Minibinder substitutions against an actinomycete DUF4440 protein

This site on the DUF4440 domain-containing protein from Actinomycetes mixes aromatic and aliphatic side chains with charged groups, many of them on loops. A binder has to cover the nonpolar surface while leaving polar groups access to water or a partner. Nothing here is measured: every structure and every effect on binding is a prediction.

Target sequence: MTNEPPYSTTTLDSDDEEAIRGIVRDVEEGFNRNEPELLGVHLAQDAVVGNALGVWSEGRAAIDEANRVGLAGFLRDATAHYEVSGVAALAPDVAVAQKRAWSTHTAADAGEEPEMIALYVFVRRDGRWWIARRQNTLVAPRA

Starting binder: PSADSEFQFTKEYRIPQRDGSIASIRGEVYRNPDGSVSIVLFITGMPPVDVRFQARDEGRFYEEIKEVFELSVKAARFAL

The predicted pose of the binder on its target:
Amino acid sequence: MTNEPPYSTTTLDSDDEEAIRGIVRDVEEGFNRNEPELLGVHLAQDAVVGNALGVWSEGRAAIDEANRVGLAGFLRDATAHYEVSGVAALAPDVAVAQKRAWSTHTAADAGEEPEMIALYVFVRRDGRWWIARRQNTLVAPRA
Amino acid sequence: PSADSEFQFTKEYRIPQRDGSIASIRGEVYRNPDGSVSIVLFITGMPPVDVRFQARDEGRFYEEIKEVFELSVKAARFAL
């Protein structure tokens, strides 16, 4: 064992990377189409997600309820465009991804700074990737 | 806030929907005994969230409240 800091990432198979990117696309699509079932389809049973207000929703059931209520009300006509900026394996069955988000496709195409970023943690179980954790962080408007 | 906090006023962020209805996010503003300000956000599907901060300039009190409230609403709308 060396005392040098190691690299944290390991090789991620291209099929696994595509699967993970597909999960984030499903979240984007579920949000934009107001489809709460699609938002939740990849959540692990014990998933935890945190919003940018510092509220954690713990467990798939709590997350599904929050999504259903939000999409029925204050999020109903909201839109988002996501860009996955990195996907990496930390272990054979553990991966992470970074997501940048804008409220419109136009803002993203114009090269504006993202309005929100997120860190996802994924786990693989029986050959399938699941969302274990997601934490959103609001990007402060540039001064 | 606490039982010793003093209610000031309510703010509302109105979100017009495409079908003509209006969704809204409500905030109740309090002054706390320690001099800080609380904006308690009421968002359907979440527990109330106490966004607490120190007002820096009494002359800009209402403006600072508006700024914090609007940022908090933005944070809530990016729930996903």

Each trial makes substitutions in the incumbent, the best version of this 80-residue binder so far, and is compared with it.

Trial 1. A75S/F78V alters the binder's helix, where Ala75 contacts target Ala52 and Leu53, and Phe78 lies against target Ala101, Trp102, Ser103, Glu115 and Met116. The pair is predicted to be severely damaging. No reliable complex emerges; losing the aromatic ring is a plausible cause, but the added hydroxyl may contribute.

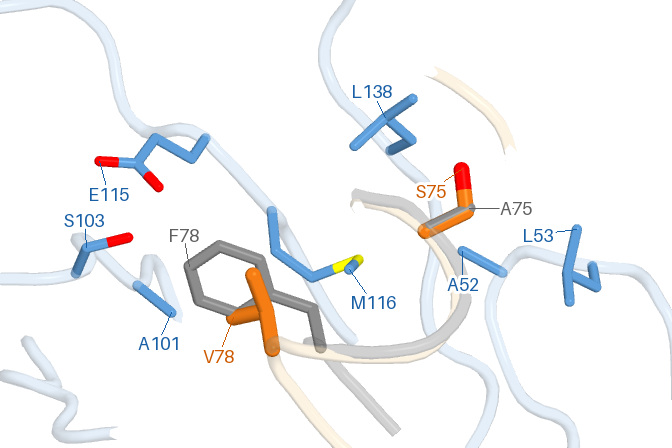
A75S/F78V, with old side chains gray, new ones orange and target residues, including Leu53, Ala101 and Met116, blue. Here and below, any dashes link polar atoms that lie close in one sampled model; a bond that most other predictions lack is treated as absent in the text.

Trial 2. I25V shortens a second-strand residue that only grazes target Phe74. The variant is predicted to bind more weakly. Valine does rest against Phe74, but the binder shifts and its Ser21 loses a hydrogen bond to target Arg76, so the cost may lie in the repositioning.

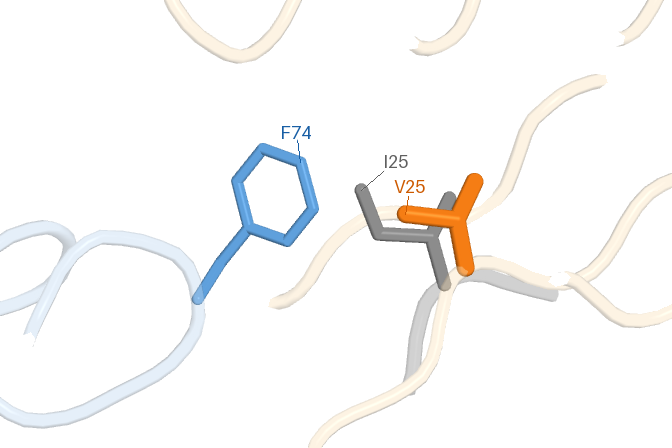
I25V beside target Phe74.

Trial 3. Q17L replaces a first-strand glutamine lying against target Arg76. This design is predicted to bind more tightly and becomes the incumbent. Leucine contacts both target Arg76 and Asp77, probably covering the nonpolar portions of these charged residues better than an amide does.

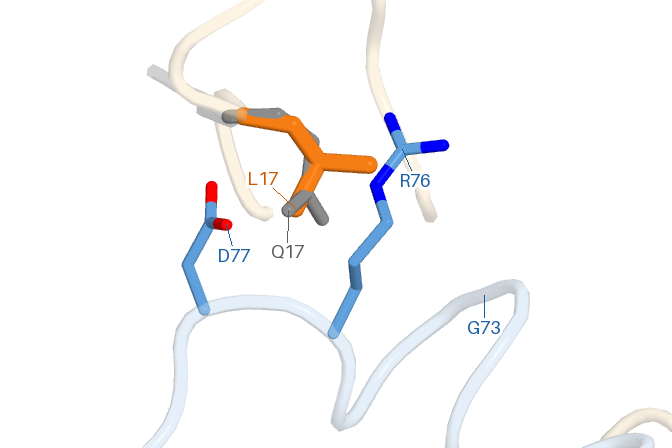
Q17L with target Gly73, Arg76 and Asp77.

Trial 4. S24T adds a methyl group at a second-strand position with no lasting target contact. It is predicted to be tolerated, without benefit, and is not kept. Threonine also stays clear of the target, which probably explains the indifference.

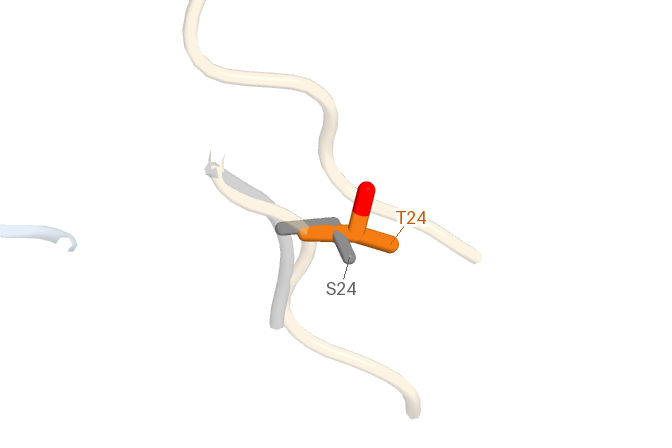
S24T, with no target residue near enough to draw.

Trial 5. L71W/L80G enlarges helical Leu71, which touches target Leu138, and strips the side chain from terminal Leu80, which touches target Phe31 and Leu39. The pair is computed to be neutral, and the incumbent stays. Trp71 spreads along target residues Leu138 to Pro141, Gly80 hydrogen-bonds to target Lys99 and Tyr120, and binder Ala79 takes over the Phe31 contact. These gains may offset the missing leucine.

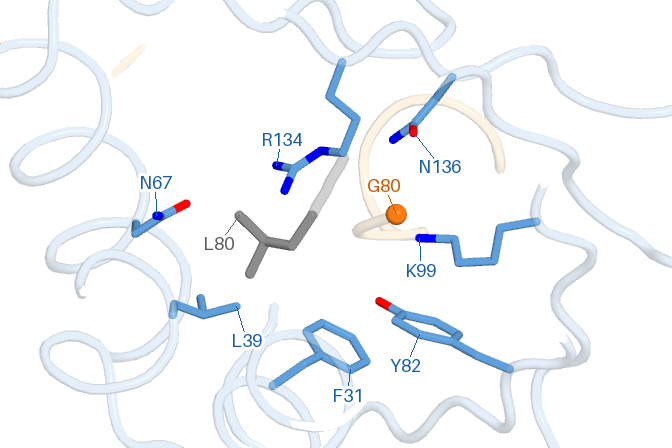
L80G with target Phe31, Leu39, Tyr82 and Lys99.

Trial 6. L17R/R77L changes Leu17, which contacts target Arg76 and Asp77, and helical Arg77, which skims target Phe31, Phe74, Leu75 and Ala78. The result is computed to be strongly unfavorable. Leu77 settles against target Phe74 and Leu75, but Arg17 puts a positive charge beside target Arg76, and binder Ile15 and Ala23 leave Phe74. Repulsion is a likely contributor, though neither substitution is tested alone.

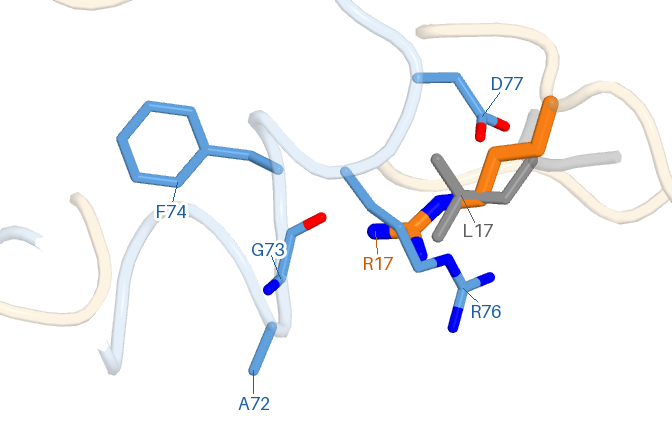
L17R with target Phe74, Arg76 and Asp77.

Trial 7. L41V/I43R alters the third strand, where Leu41 meets target Leu53 and Ile43 meets target Phe74. The variant is predicted to bind far more weakly. Val41 makes no lasting contact, Arg43 lies against both target residues, and binder Lys74 loses its salt bridge to target Glu115. Placing a charge on this nonpolar patch, shortening the leucine, or both could be responsible.

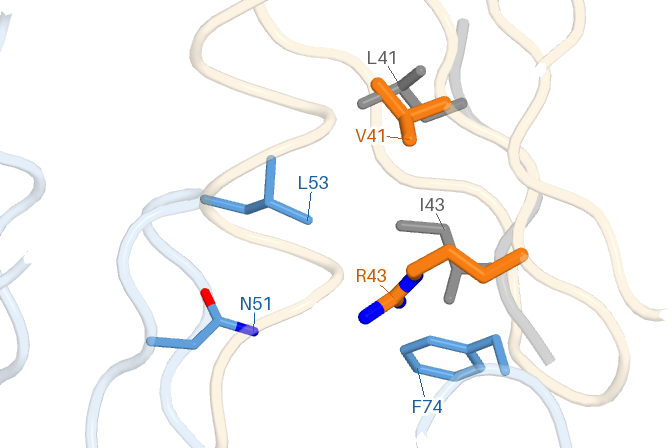
L41V/I43R with target Asn51, Leu53 and Phe74.

Trial 8. G45L/A76W enlarges loop residue Gly45, which brushes target Val69, and helical Ala76, which contacts target Leu53. Together they are predicted to be highly damaging. The binder cannot be placed with confidence, so contacts offer no explanation. Tryptophan may crowd the interface, or the loop may need glycine's flexibility.

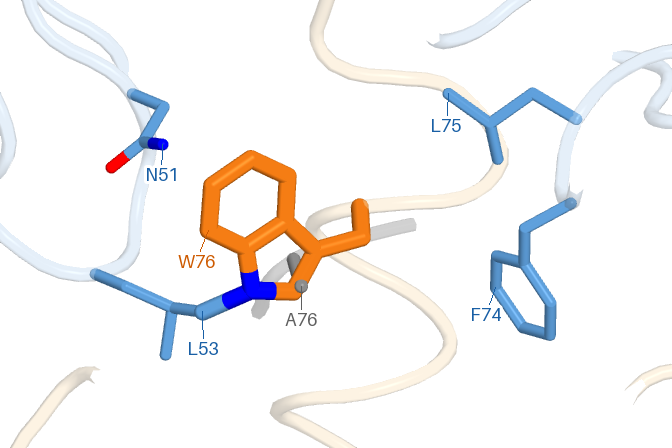
A76W with target Asn51, Leu53, Phe74 and Leu75.

Trial 9. R18N replaces a loop arginine that holds target Asp77 through a salt bridge and a backbone hydrogen bond. The substitution is predicted to be tolerated, leaving the incumbent in place. Asparagine keeps the backbone bond and adds one from its side chain, which may compensate for the lost charge pair.

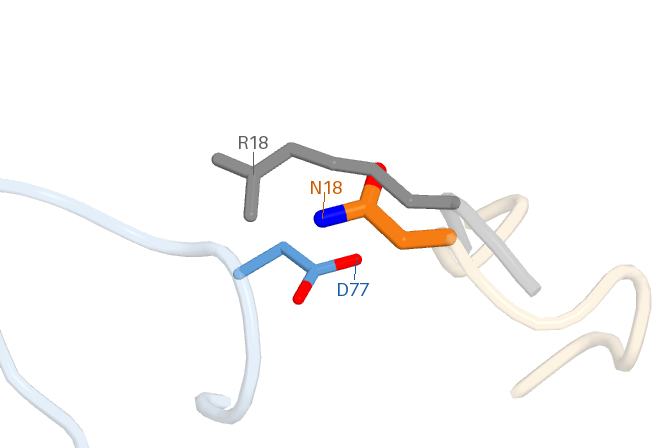
R18N beside target Asp77.

Trial 10. D19Y/F78D replaces loop residue Asp19, the salt-bridge partner of target Arg76, and Phe78, which fills the pocket around target Trp102 and Met116. The combination is computed to be very unfavorable. No dependable binding mode is found. Burying a carboxylate in place of a ring should be costly, although removing the salt bridge may also matter.

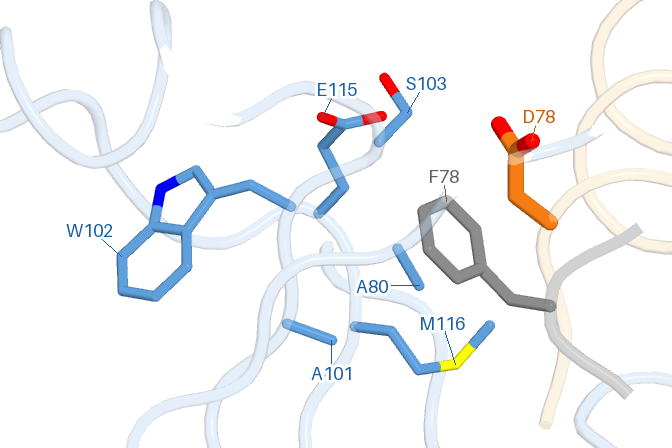
F78D laid onto the earlier design's pose, with target Trp102, Glu115 and Met116.

Trial 11. I15W/L80Y puts aromatic rings at first-strand Ile15, which contacts target Phe74, and at Leu80, next to target Phe31 and Leu39. The variant is predicted to bind about as tightly as the incumbent and is not kept. Both positions retain these contacts, and Tyr80 also reaches target Leu75 and hydrogen-bonds to target Asn67. Losses elsewhere, including the bond from binder Phe78's backbone to target Asn136, may cancel the gains.

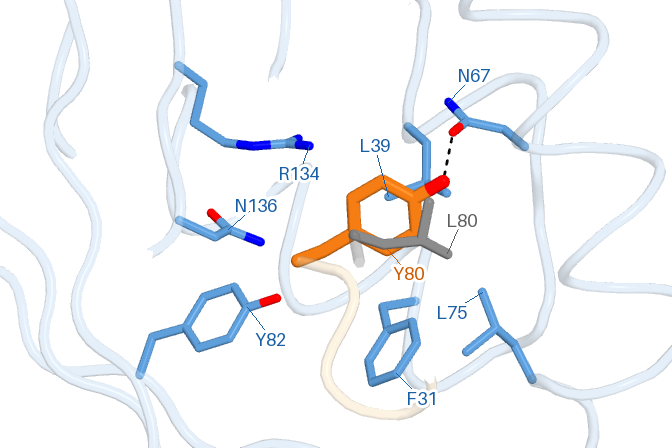
L80Y with target Phe31, Leu39, Asn67 and Leu75.

Trial 12. R77Q/F78W changes Arg77, in glancing contact around target Phe74 and Leu75, and Phe78, in the pocket by target Trp102. The pair is predicted to be advantageous and is carried forward. Gln77 rests against Phe74 and Leu75, while Trp78 keeps the pocket contacts, reaches target Ala80 and forms a backbone-to-backbone hydrogen bond with target Ala52. Better pocket filling, removal of a charge near nonpolar residues, or both may outweigh the lost salt bridge between binder Lys74 and target Glu115.

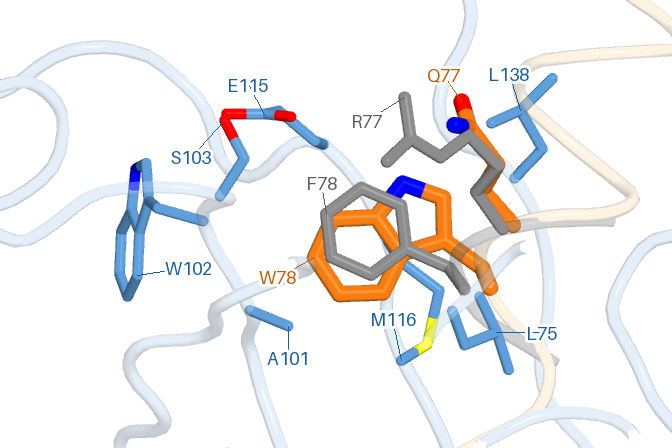
R77Q/F78W with target Leu75, Ala101, Trp102 and Met116.

Trial 13. A76M/L80H replaces Ala76, against target Leu53, and Leu80, against target Phe31 and Leu39. This design is predicted to bind much more weakly. Met76 adds contact with target Phe74, His80 trades nonpolar packing for hydrogen bonds to target Asn67 and Arg134, and binder Trp78 loses its bond to target Ala52. Methionine may displace the helix, or histidine's bonds may not repay the lost packing.

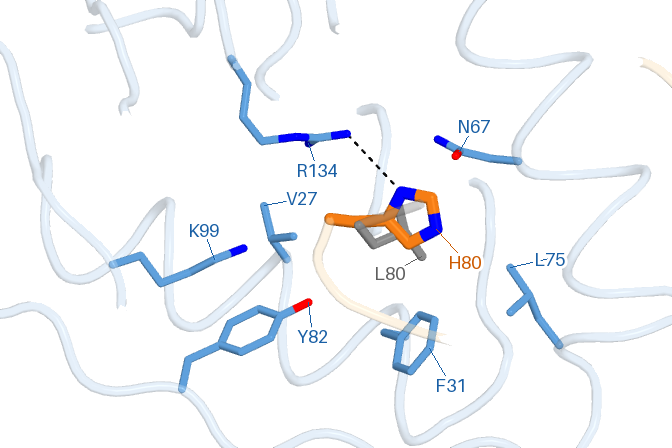
L80H with target Phe31, Asn67 and Arg134.

Trial 14. T10V/R18N changes first-strand Thr10, which has no persistent target contact, and Arg18, which contacts target Asp77. The pair is computed to be neutral and is set aside. Val10 finds no partner and Asn18 again hydrogen-bonds to Asp77, suggesting that this contact needs no positive charge.

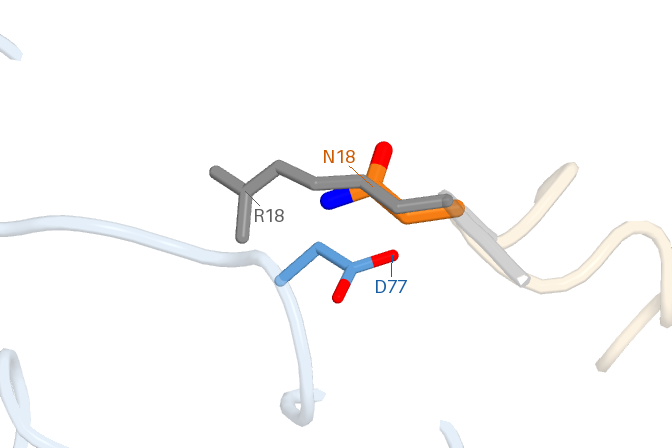
R18N with target Asp77.

Trial 15. L80A trims the terminal side chain that contacts target Phe31 and Leu39. The substitution is predicted to be damaging. Alanine touches target Met116 instead, the binder shifts, and its Trp78 loses contact with target Ala80 and Ala101 and the bond to target Ala52. Leucine may help seat the helix; the tolerated glycine of trial 5 comes with Trp71 and Phe78, a different setting.

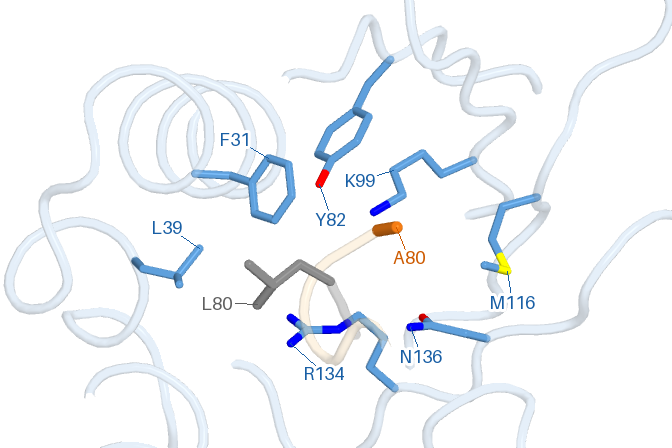
L80A with target Phe31, Leu39, Lys99 and Met116.

Trial 16. S72N lengthens a helical residue that only just reaches target Leu53. It is predicted to be tolerated but does not displace the incumbent. Binder Asn72 and Met46 now contact Leu53 while binder Leu41 lets go, apparently an even exchange.

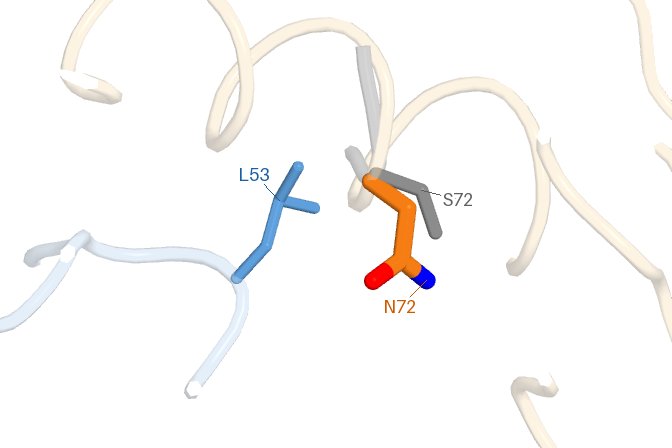
S72N beside target Leu53.

Trial 17. I15K/P47E introduces charges at Ile15, against target Phe74, and at loop residue Pro47, which lightly touches target Val55. The pair is computed to be favorable and is kept. Lys15 lies against Phe74 and hydrogen-bonds to its backbone, binder Tyr13 and Ile25 also close on it, and Glu47 makes no lasting contact. Lysine's nonpolar stem and polar tip may suit this loop, but an indirect effect of Glu47 cannot be excluded.

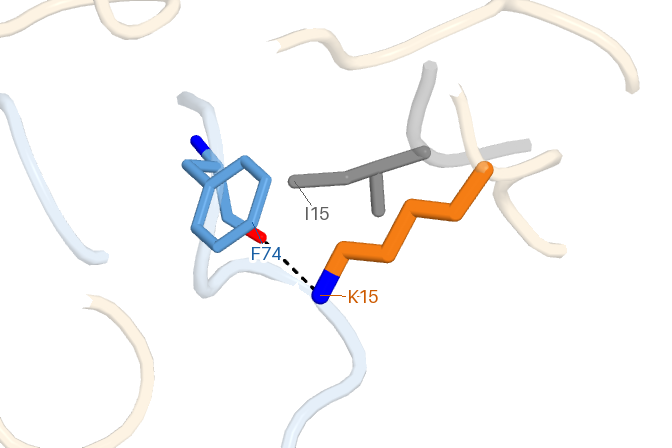
I15K beside target Phe74.

The best design overall carries I15K/Q17L/P47E/R77Q/F78W. It is predicted to bind far more tightly than the starting binder, with a confidently modelled interface.

Final binder: PSADSEFQFTKEYRKPLRDGSIASIRGEVYRNPDGSVSIVLFITGMEPVDVRFQARDEGRFYEEIKEVFELSVKAAQWAL

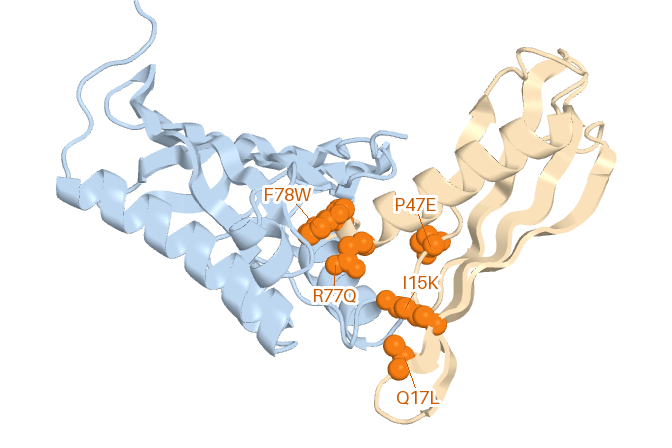
The final complex, with the target pale blue, the binder pale orange and side chains that differ from the start as orange spheres.

The predictions favor a large aromatic residue at binder position 78, in the pocket around target Ala101, Trp102 and Met116. Tryptophan, paired with Gln77, does best. At position 80 they favor leucine over alanine, with tyrosine and glycine tolerated alongside other substitutions. Target Leu53 and Phe74 appear to want nonpolar cover, supplied by binder Ile25, Ile43, the small Ala75 and Ala76, and the stem of Lys15. Around target Arg76 and Asp77, the favored arrangement is binder Leu17 for packing, Asp19 and Ser21 as polar partners, and arginine or asparagine at 18.

Shortening binder Ile25 or Leu80 alone is disfavored. On the less certain evidence of paired substitutions, the predictions also argue against arginine at 17 or 43, valine or aspartate at 78, bulky residues at 76 and histidine at 80.